Interface mutations in an antibody Fv against a Paenibacillus carrier domain-containing protein

Target, a carrier domain-containing protein from Paenibacillus: MLYLNEQVIEETVKNYVKEFDRTTNLLGVTSVRNIIYILTDLENELGFQINDSFVREIKDLTVEKLIEVIPKHLK

Starting Fv: VH: QVQLVQSGAEVKKPGSSVKVSCKASGYTFSNSYIHWVRQAPGQGLEWMGIIYPGSGSTYYNQRFKGRVTITADESTSTAYMELSSLRSEDTAVYYCARQEFLSLYIDYWGQGTLVTVSS VL: DIVMTQTPLSLSVTPGQPASISCRSSQSLLFKPGINFLHWYLQKPGQSPQLLIYKASDRFSGVPDRFSGSGSGTDFTLKISRVEAEDVGVYYCMQNFHNPQTFGQGTKLEIK

Backbone model:
């Protein structure tokens, strides 16, 4: 479950961003359009909820932070 | 209600810098993007860059190269745009504008700040 | 950079008559079927820009239904079915498909 979520997160970001690592701030390397679609694709794939709590917890838009925070908001 | 209130008009000499403030209210500041857009007298709109205040991450229009710096202060709900090495063609009204985290568009604009660059 | 080209650059309209403004982008703004990253703004005299239409055809909250947007890919149109005095100002199309985000040159609408 956790390992699978990490793979899905990285693969989803790869659909929109060619070069990154887990600490790359996505806003600095891609458009807001792509960030919105990354997040909505992940919401659909992983079944988590993007709400005010999720947004407050995401301080950096990095793959590392997504991996940390998304499991707290499943279902 | 959502408000973006900008600092007052400024007159600057060529070669100096200007820092325009944009104080946000009526929403959670860290959950939205802030854009900066300028408009020279009688001209169209020119996008300068964007900040995500939650992390301080930015993206700049390369037309400004290293001359523009956008920052945000979460404790005061205020975004800033600093433009350095001012030239007469930088005379413009500078707007801040909000885009909600998951929206596709800018929905609210500040009142604008006139910056006049003259010798 | 994606170049946004508006025509006409100026438009003089008798009240109650329709108006049409064209916007063409140098690259397609179509992301997925039905989703174009093209938006329309109005700047009334002495005011900040305000959003009218987003995603080419969706009216923003509080915008009268006499405003409509259409088009896809590279060619987009804003229509006003019956121009009113309060519609005067400069209309801009804008894309956020790629950075830098860019605006058209503007179309000034006047009442004659």
């Amino acid at each position: 479950m956790l390992y699978l979520n990490e793979q899905v997160i990285e693969e989803t970001v790869k659909n929109y961003v060619k070069e990154f690592d887990r600490t790359t701030n996505l806003l600095g390397v891609t458009s807001v359009r792509n960030i919105i679609y990354i997040l909505t694709d992940l919401e659909n794939e992983l079944g988590f909820q993007i709400n005010d709590s999720f947004v407050r917890e995401i301080k950096d838009l990095t793959v590392e932070k997504l991996i940390e925070v998304i499991p707290k908001h499943l279902k | 209600q959502v408000q973006l209130v900008q600092s007052g008009a400024e007159v600057k000499k060529p070669g100096s810098s200007v820092k325009v403030s944009c104080k946000a209210s009526g929403y959670t500041f860290s959950n939205s993007y802030i854009h900066w857009v300028r408009q020279a007298p009688g001209q169209g709109l020119e996008w300068m860059g964007i900040i995500y205040p939650g992390s301080g991450s930015t993206y700049y229009n390369q037309r400004f190269k290293g001359r523009v710096t956008i920052t945000a202060d979460e404790s005061t709900s205020t975004a800033y745009m600093e433009l350095s090495s001012l030239r007469s063609e930088d005379t413009a009204v500078y707007y801040c504008a909000r885009q909600e985290f998951l929206s596709l568009y800018i929905d609210y604009w500040g009142q604008g700040t006139l910056v006049t660059v003259s010798s | 950079d994606i170049v946004m080209t508006q025509t006409p650059l100026s438009l003089s309209v008798t009240p109650g008559q329709p108006a049409s403004i064209s916007c063409r982008s140098s690259q397609s703004l179509l992301f997925k079927p039905g989703i174009n990253f093209l938006h329309w703004y109005l700047q009334k005299p002495g005011q900040s820009p305000q959003l009218l239409i987003y995603k080419a055809s969706d009216r923003f909250s509080g915008v009268p239904d006499r405003f409509s947007g259409s088009g896809s890919g590279t060619d987009f149109t804003l229509k006003i079915s019956r121009v009113e005095a309060e519609d005067v100002g400069v209309y801009y199309c804008m894309q956020n498909f790629h950075n830098p985000q860019t605006f058209g040159q503007g179309t000034k609408l006047e009442i004659k």

Binder residues are marked HC (heavy chain) or LC (light chain), with sequential numbering along each chain; unmarked residues belong to the target. The site was mostly helical. The HC covered a hydrophobic patch including Leu27, Ile36, Leu39 and Val55, while the LC gathered around Arg33 and Tyr37. All structures and effects on binding were computed, and none was tested experimentally.

1. The first round combined HC p.Ser57Ala and LC p.His98Asp. The serine had hydrogen-bonded to Asn25 and touched Leu27; the histidine had grazed Arg33. The pair made predicted binding much stronger, and this variant became the incumbent. HC Ala57 lay against Asn25 and Leu27, and LC Asp98 formed a salt bridge with Arg33, although LC Lys32 lost its bridge to Asp41. The new charge pair plausibly helped, but neither mutation was tested alone.

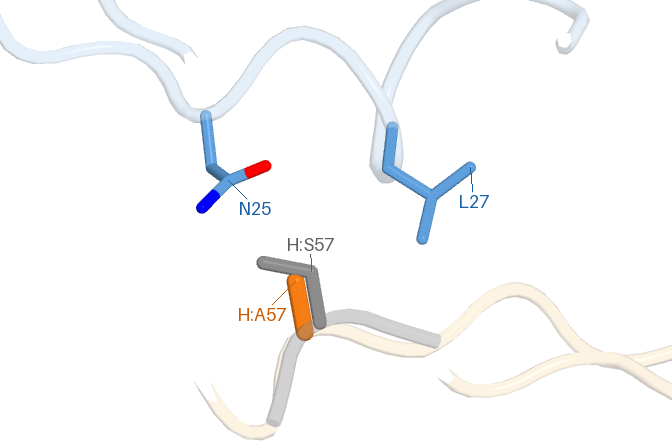
HC p.Ser57Ala beside Asn25 and Leu27, with the old side chain gray, the new one orange and target residues blue. Dashes in these pictures mark polar contacts in a single prediction; the discussion ignores those that don't recur across predictions.

2. LC p.Phe97Pro replaced a CDR-L3 residue that met Arg33 through packing and a backbone hydrogen bond. Versus the incumbent, the variant was probably a far weaker binder. Proline still touched Arg33, but the backbone bond shifted to Ser31. Aromatic rings interact well with arginine's flat, charged group, so losing the ring may have been costly.

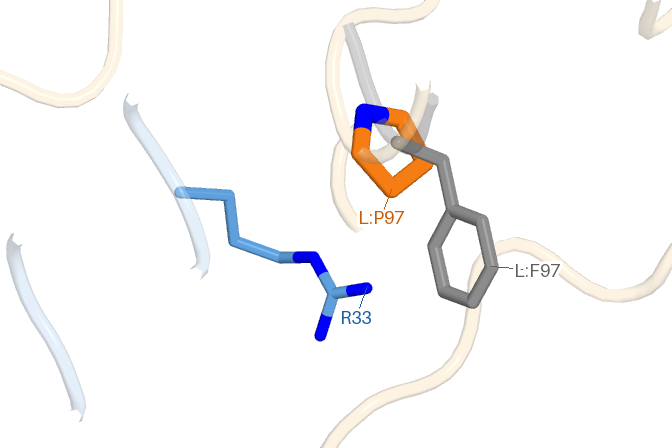
LC p.Phe97Pro beside Arg33.

3. LC p.Phe31Met and LC p.Phe37Leu changed two CDR-L1 rings that contacted Arg33 and Tyr37, the first also reaching Tyr16. In the model, the variant looked like a worse binder than the incumbent. Methionine kept all those partners, whereas leucine lost Tyr37. Aromatic faces probably suited this surface better, though the two effects could not be separated.

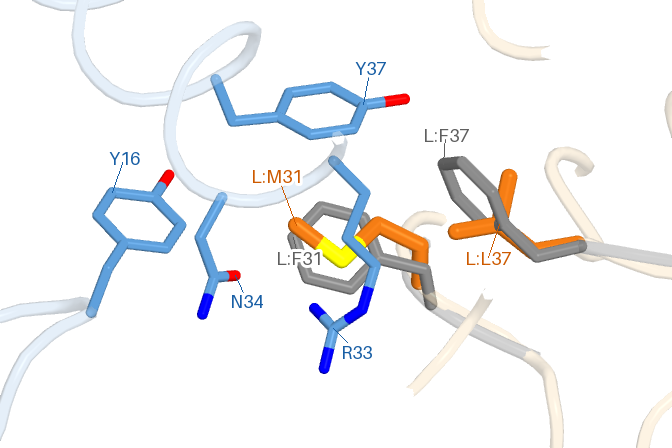
LC p.Phe31Met and LC p.Phe37Leu among Tyr16, Arg33, Asn34 and Tyr37.

4. LC p.Phe97Asp and LC p.Asn99His altered CDR-L3 residues resting on Arg33 and Ser31, respectively. Predicted affinity sank below the incumbent's. Histidine stayed on Ser31. LC Asp97 formed a salt bridge with Arg33, but its backbone hydrogen bond and the bridge from LC Asp98 disappeared. The adjacent acids apparently competed for one arginine, leaving little to offset the missing ring.

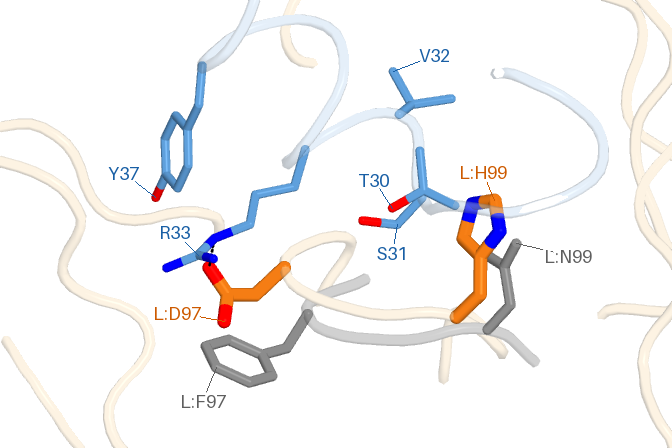
LC p.Phe97Asp and LC p.Asn99His near Ser31, Arg33 and Tyr37.

5. HC p.Tyr52Phe, at a CDR-H2 residue that brushed Leu27, Val55 and Lys59, accompanied LC p.Phe37Glu, at a ring against Arg33 and Tyr37. Together they weakened modeled binding. HC Phe52 reached Leu61, while the glutamate touched Arg33 and hydrogen-bonded to Tyr37. LC Lys32 traded Tyr37 for a bridge to Asp41, and LC Asp98 lost its bridge. Again, replacing a ring with an acid may have unsettled the arrangement around Arg33.

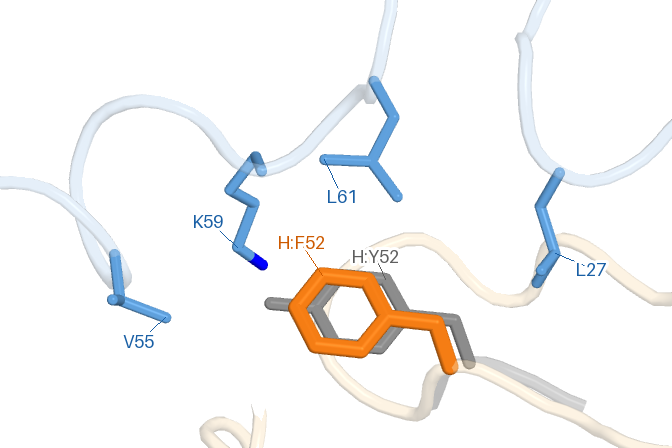
HC p.Tyr52Phe with Leu27, Val55, Lys59 and Leu61.

6. LC p.Ile35Met and LC p.Asn99Leu replaced a CDR-L1 isoleucine that skimmed Tyr37 and the asparagine on Ser31. Against the incumbent, this was probably a much weaker binder. Both new residues kept their predecessors' contacts, and HC Tyr59 left Gly28. Leucine may have been a poor neighbor for polar Ser31, but the contacts did not explain so large a drop.

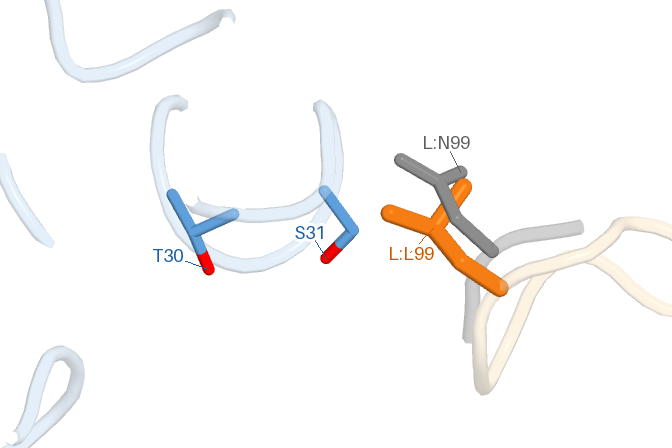
LC p.Asn99Leu beside Thr30 and Ser31.

7. HC p.Ser55Glu changed a CDR-H2 residue against Asp60, and LC p.Phe31Leu changed the ring spanning Tyr16, Arg33 and Tyr37. As modeled, the variant looked like a far worse binder. The glutamate gained a backbone hydrogen bond with Lys59 but brought its negative charge close to Asp60, and framework HC Glu74 lost its salt bridge to Lys59. Leucine retained only Tyr37. Repulsion and reduced packing probably outweighed new contacts from HC Tyr52 and LC Lys32.

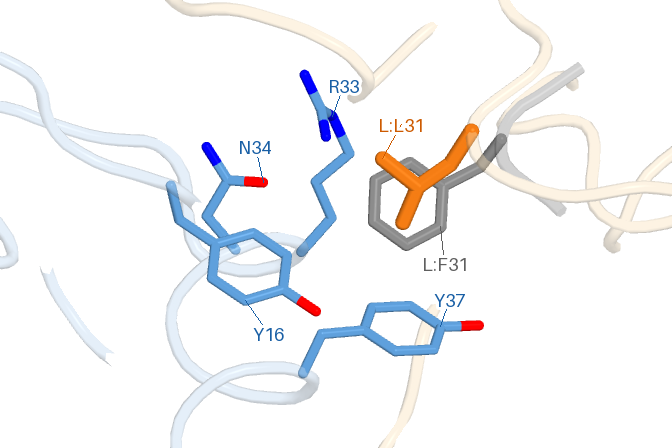
LC p.Phe31Leu with Tyr16, Arg33, Asn34 and Tyr37.

8. HC p.Tyr59Ser, in CDR-H2, and LC p.Asn99His replaced residues touching Gly28 and Ser31, respectively. Predicted affinity stayed about level, and the incumbent was retained. Serine made no lasting target contact, histidine kept Ser31, and nearby HC packing showed both gains and losses. The tyrosine ring seemed dispensable, unless the mutations offset each other.

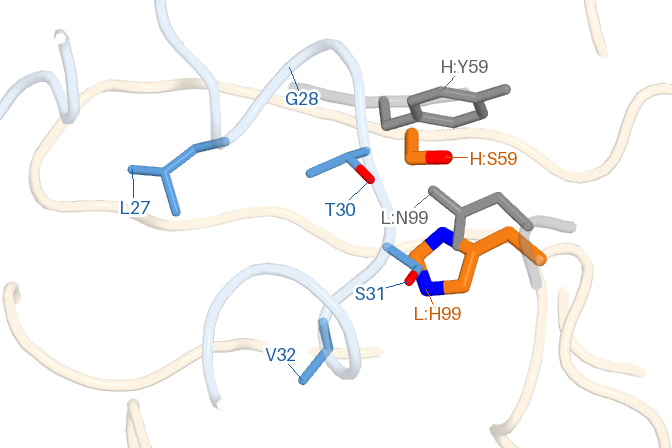
HC p.Tyr59Ser and LC p.Asn99His near Leu27, Gly28, Thr30 and Ser31.

9. HC p.Ala57Ile enlarged the residue on Asn25 and Leu27, while HC p.Phe101Leu replaced a CDR-H3 ring on Leu39 and Val55. The combination made computed binding weaker. Both positions kept their partners, and HC Tyr52 and HC Leu102 gained packing, but contacts elsewhere with Gly28, Ser31 and Ile36 were lost. The altered shapes may have shifted how the Fv was seated.

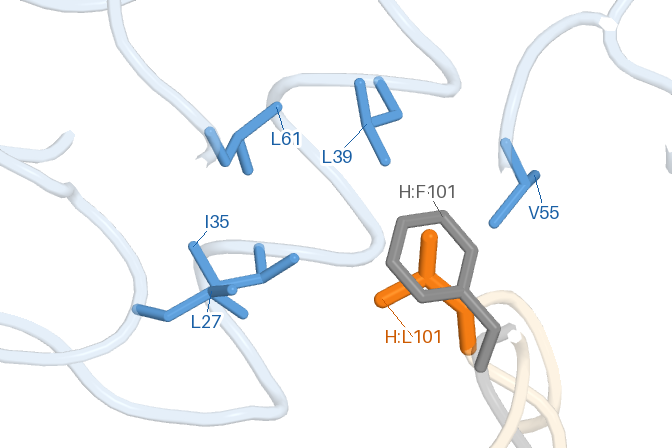
HC p.Phe101Leu among Leu27, Ile35, Leu39, Val55 and Leu61.

10. LC p.Phe97Leu substituted an aliphatic side chain for the ring on Arg33. Versus the incumbent, it was probably the weaker binder by a wide margin. Leucine preserved the packing and backbone bond with Arg33 and added a backbone bond to Ser31. Together with the proline and aspartate variants, this suggested that the aromatic ring itself mattered.

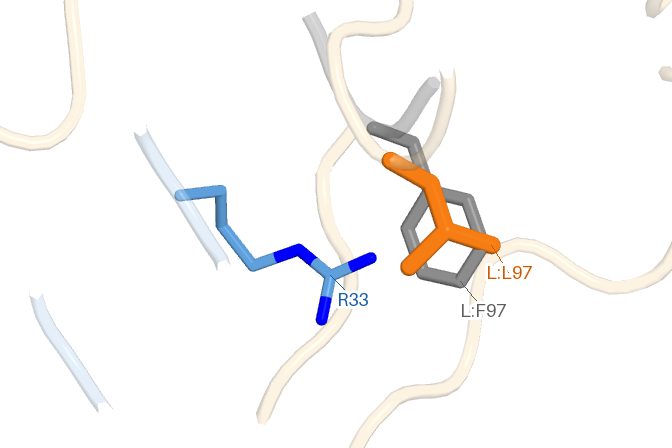
LC p.Phe97Leu beside Arg33.

11. HC p.Asn31Thr, in CDR-H1, and HC p.Leu104Tyr, in CDR-H3, changed residues lying on Val55 and Ile36, respectively. The modeled variant looked like a better binder and became the incumbent. Threonine touched both Val55 and Arg56, HC Tyr104 exchanged Ile36 for packing and a hydrogen bond with Tyr37, and HC Leu102 reached Leu39. Broader coverage of the helices probably helped, with each mutation's share unresolved.

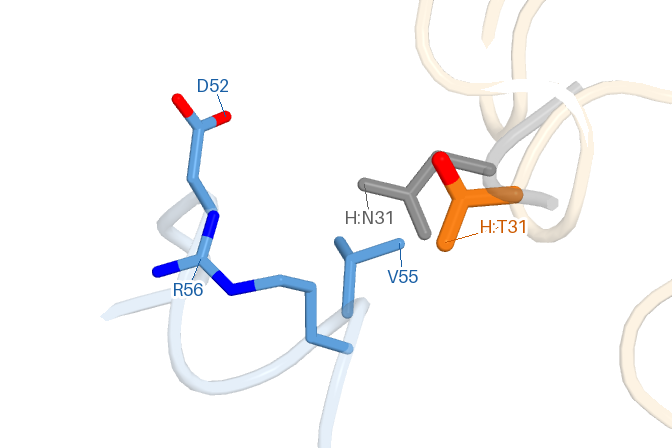
HC p.Asn31Thr near Asp52, Val55 and Arg56.

12. HC p.Thr31Val removed a hydroxyl from the residue on Val55 and Arg56, and LC p.Phe37Tyr added one to a ring on Arg33 and Tyr37. Expected affinity fell far below the incumbent's. Both kept their partners, and LC Tyr37 hydrogen-bonded to the target's Tyr37, with which HC Tyr104 lost both its bond and its packing. The two binder tyrosines may have competed, although a cost from valine could not be excluded.

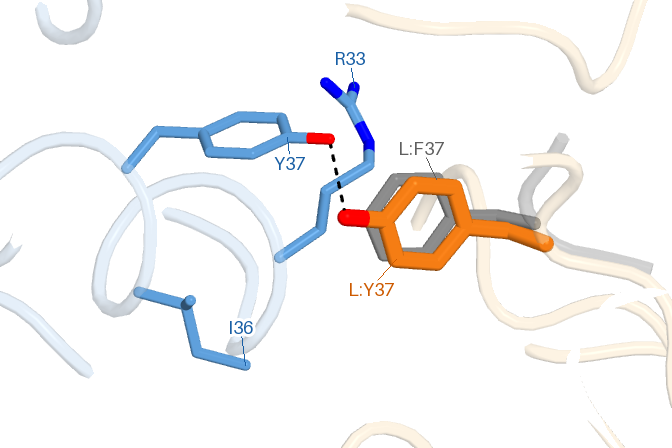
LC p.Phe37Tyr beside the target's Arg33, Ile36 and Tyr37.

13. HC p.Tyr59Val shortened the side chain resting on Gly28. It made predicted binding stronger and was carried into the incumbent. Valine kept Gly28, while HC Tyr52 gained Leu27, HC Leu102 gained Ile35 and HC Tyr104 gained Ile36; HC Ala57 left Asn25. A compact hydrophobic residue probably let the loops settle while holding the contact that serine had lost in round 8.

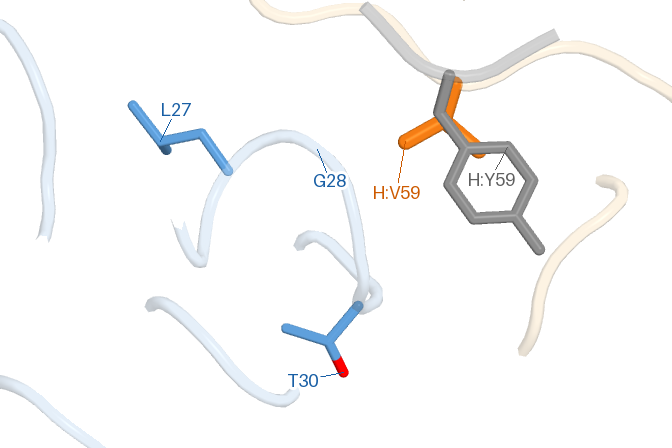
HC p.Tyr59Val with Leu27, Gly28 and Thr30.

14. HC p.Phe101His replaced the ring now lying among Ile35, Leu39 and Val55. Versus the incumbent, the variant was probably a much weaker binder. Its binding geometry was too uncertain for contacts to be assigned. A polar imidazole was presumably ill suited to these hydrophobic neighbors.

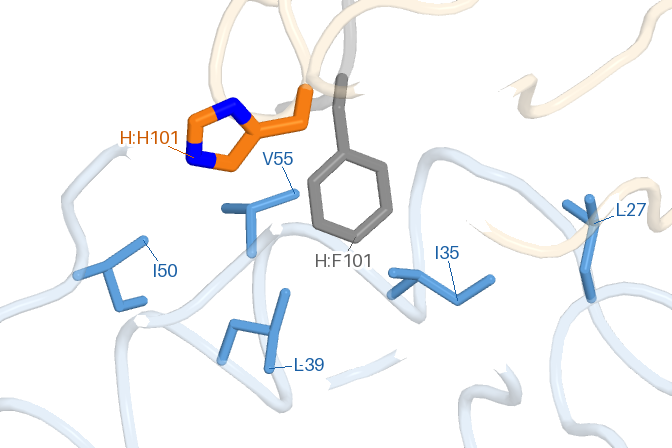
HC p.Phe101His with Leu27, Ile35, Leu39, Ile50 and Val55.

15. HC p.Phe101Met changed the same ring, and LC p.Phe31Val changed one on Arg33 and Tyr37. The prediction pointed to a worse binder than the incumbent. Methionine held Ile35 and Val55 but missed Leu39, while valine kept both partners. Despite new LC contacts with Val32 and Ile36, HC Leu102 left Ile35 and Ile36, and LC Lys32 lost a bridge to Asp41. One or both replacements probably filled the space less well than phenylalanine.

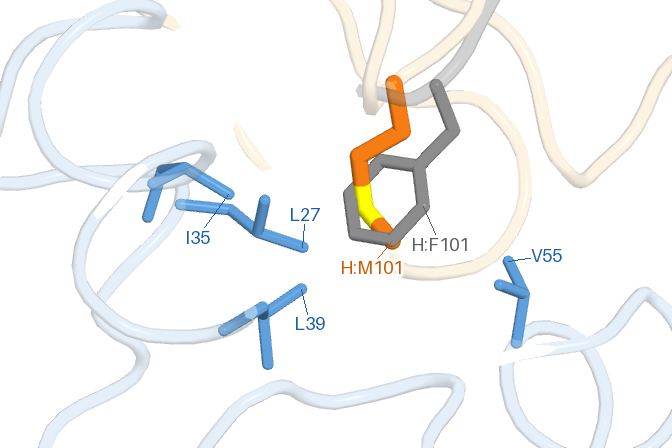
HC p.Phe101Met among Leu27, Ile35, Leu39 and Val55.

The best design was that of round 13, which was predicted to bind far better than the start. It carried HC p.Asn31Thr, HC p.Ser57Ala, HC p.Tyr59Val, HC p.Leu104Tyr and LC p.His98Asp, and its interface was modeled with confidence.

Final Fv: VH: QVQLVQSGAEVKKPGSSVKVSCKASGYTFSTSYIHWVRQAPGQGLEWMGIIYPGSGATVYNQRFKGRVTITADESTSTAYMELSSLRSEDTAVYYCARQEFLSYYIDYWGQGTLVTVSS VL: DIVMTQTPLSLSVTPGQPASISCRSSQSLLFKPGINFLHWYLQKPGQSPQLLIYKASDRFSGVPDRFSGSGSGTDFTLKISRVEAEDVGVYYCMQNFDNPQTFGQGTKLEIK

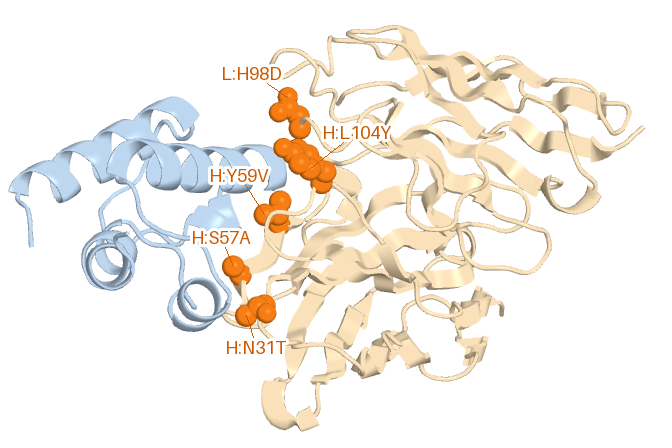
The final complex, with the target pale blue, the binder pale orange and side chains that differ from the start as orange spheres.

Around Arg33 and Tyr37, the predictions favored aromatic rings and a single acid: LC Phe31, LC Phe37 and LC Phe97, with LC Asp98 pairing with Arg33 and HC Tyr104 hydrogen-bonding to Tyr37. On the hydrophobic patch, they favored HC Phe101 and HC Leu102, supported by compact HC Thr31, HC Ala57 and HC Val59. Salt bridges from HC Glu74 to Lys59 and from LC Lys32 to Asp41 completed the interface. The evidence was most direct for LC Phe97, HC Phe101 and HC Val59, whose positions were varied alone.

The predictions disfavored giving up the interface phenylalanines, even for other hydrophobic residues. Paired mutations also argued, less firmly, against further acids near Arg33, an acid facing Asp60, leucine at LC position 99 and a second tyrosine competing for the target's Tyr37. An added hydrogen bond or salt bridge did not by itself ensure better predicted binding, particularly when an existing one was lost.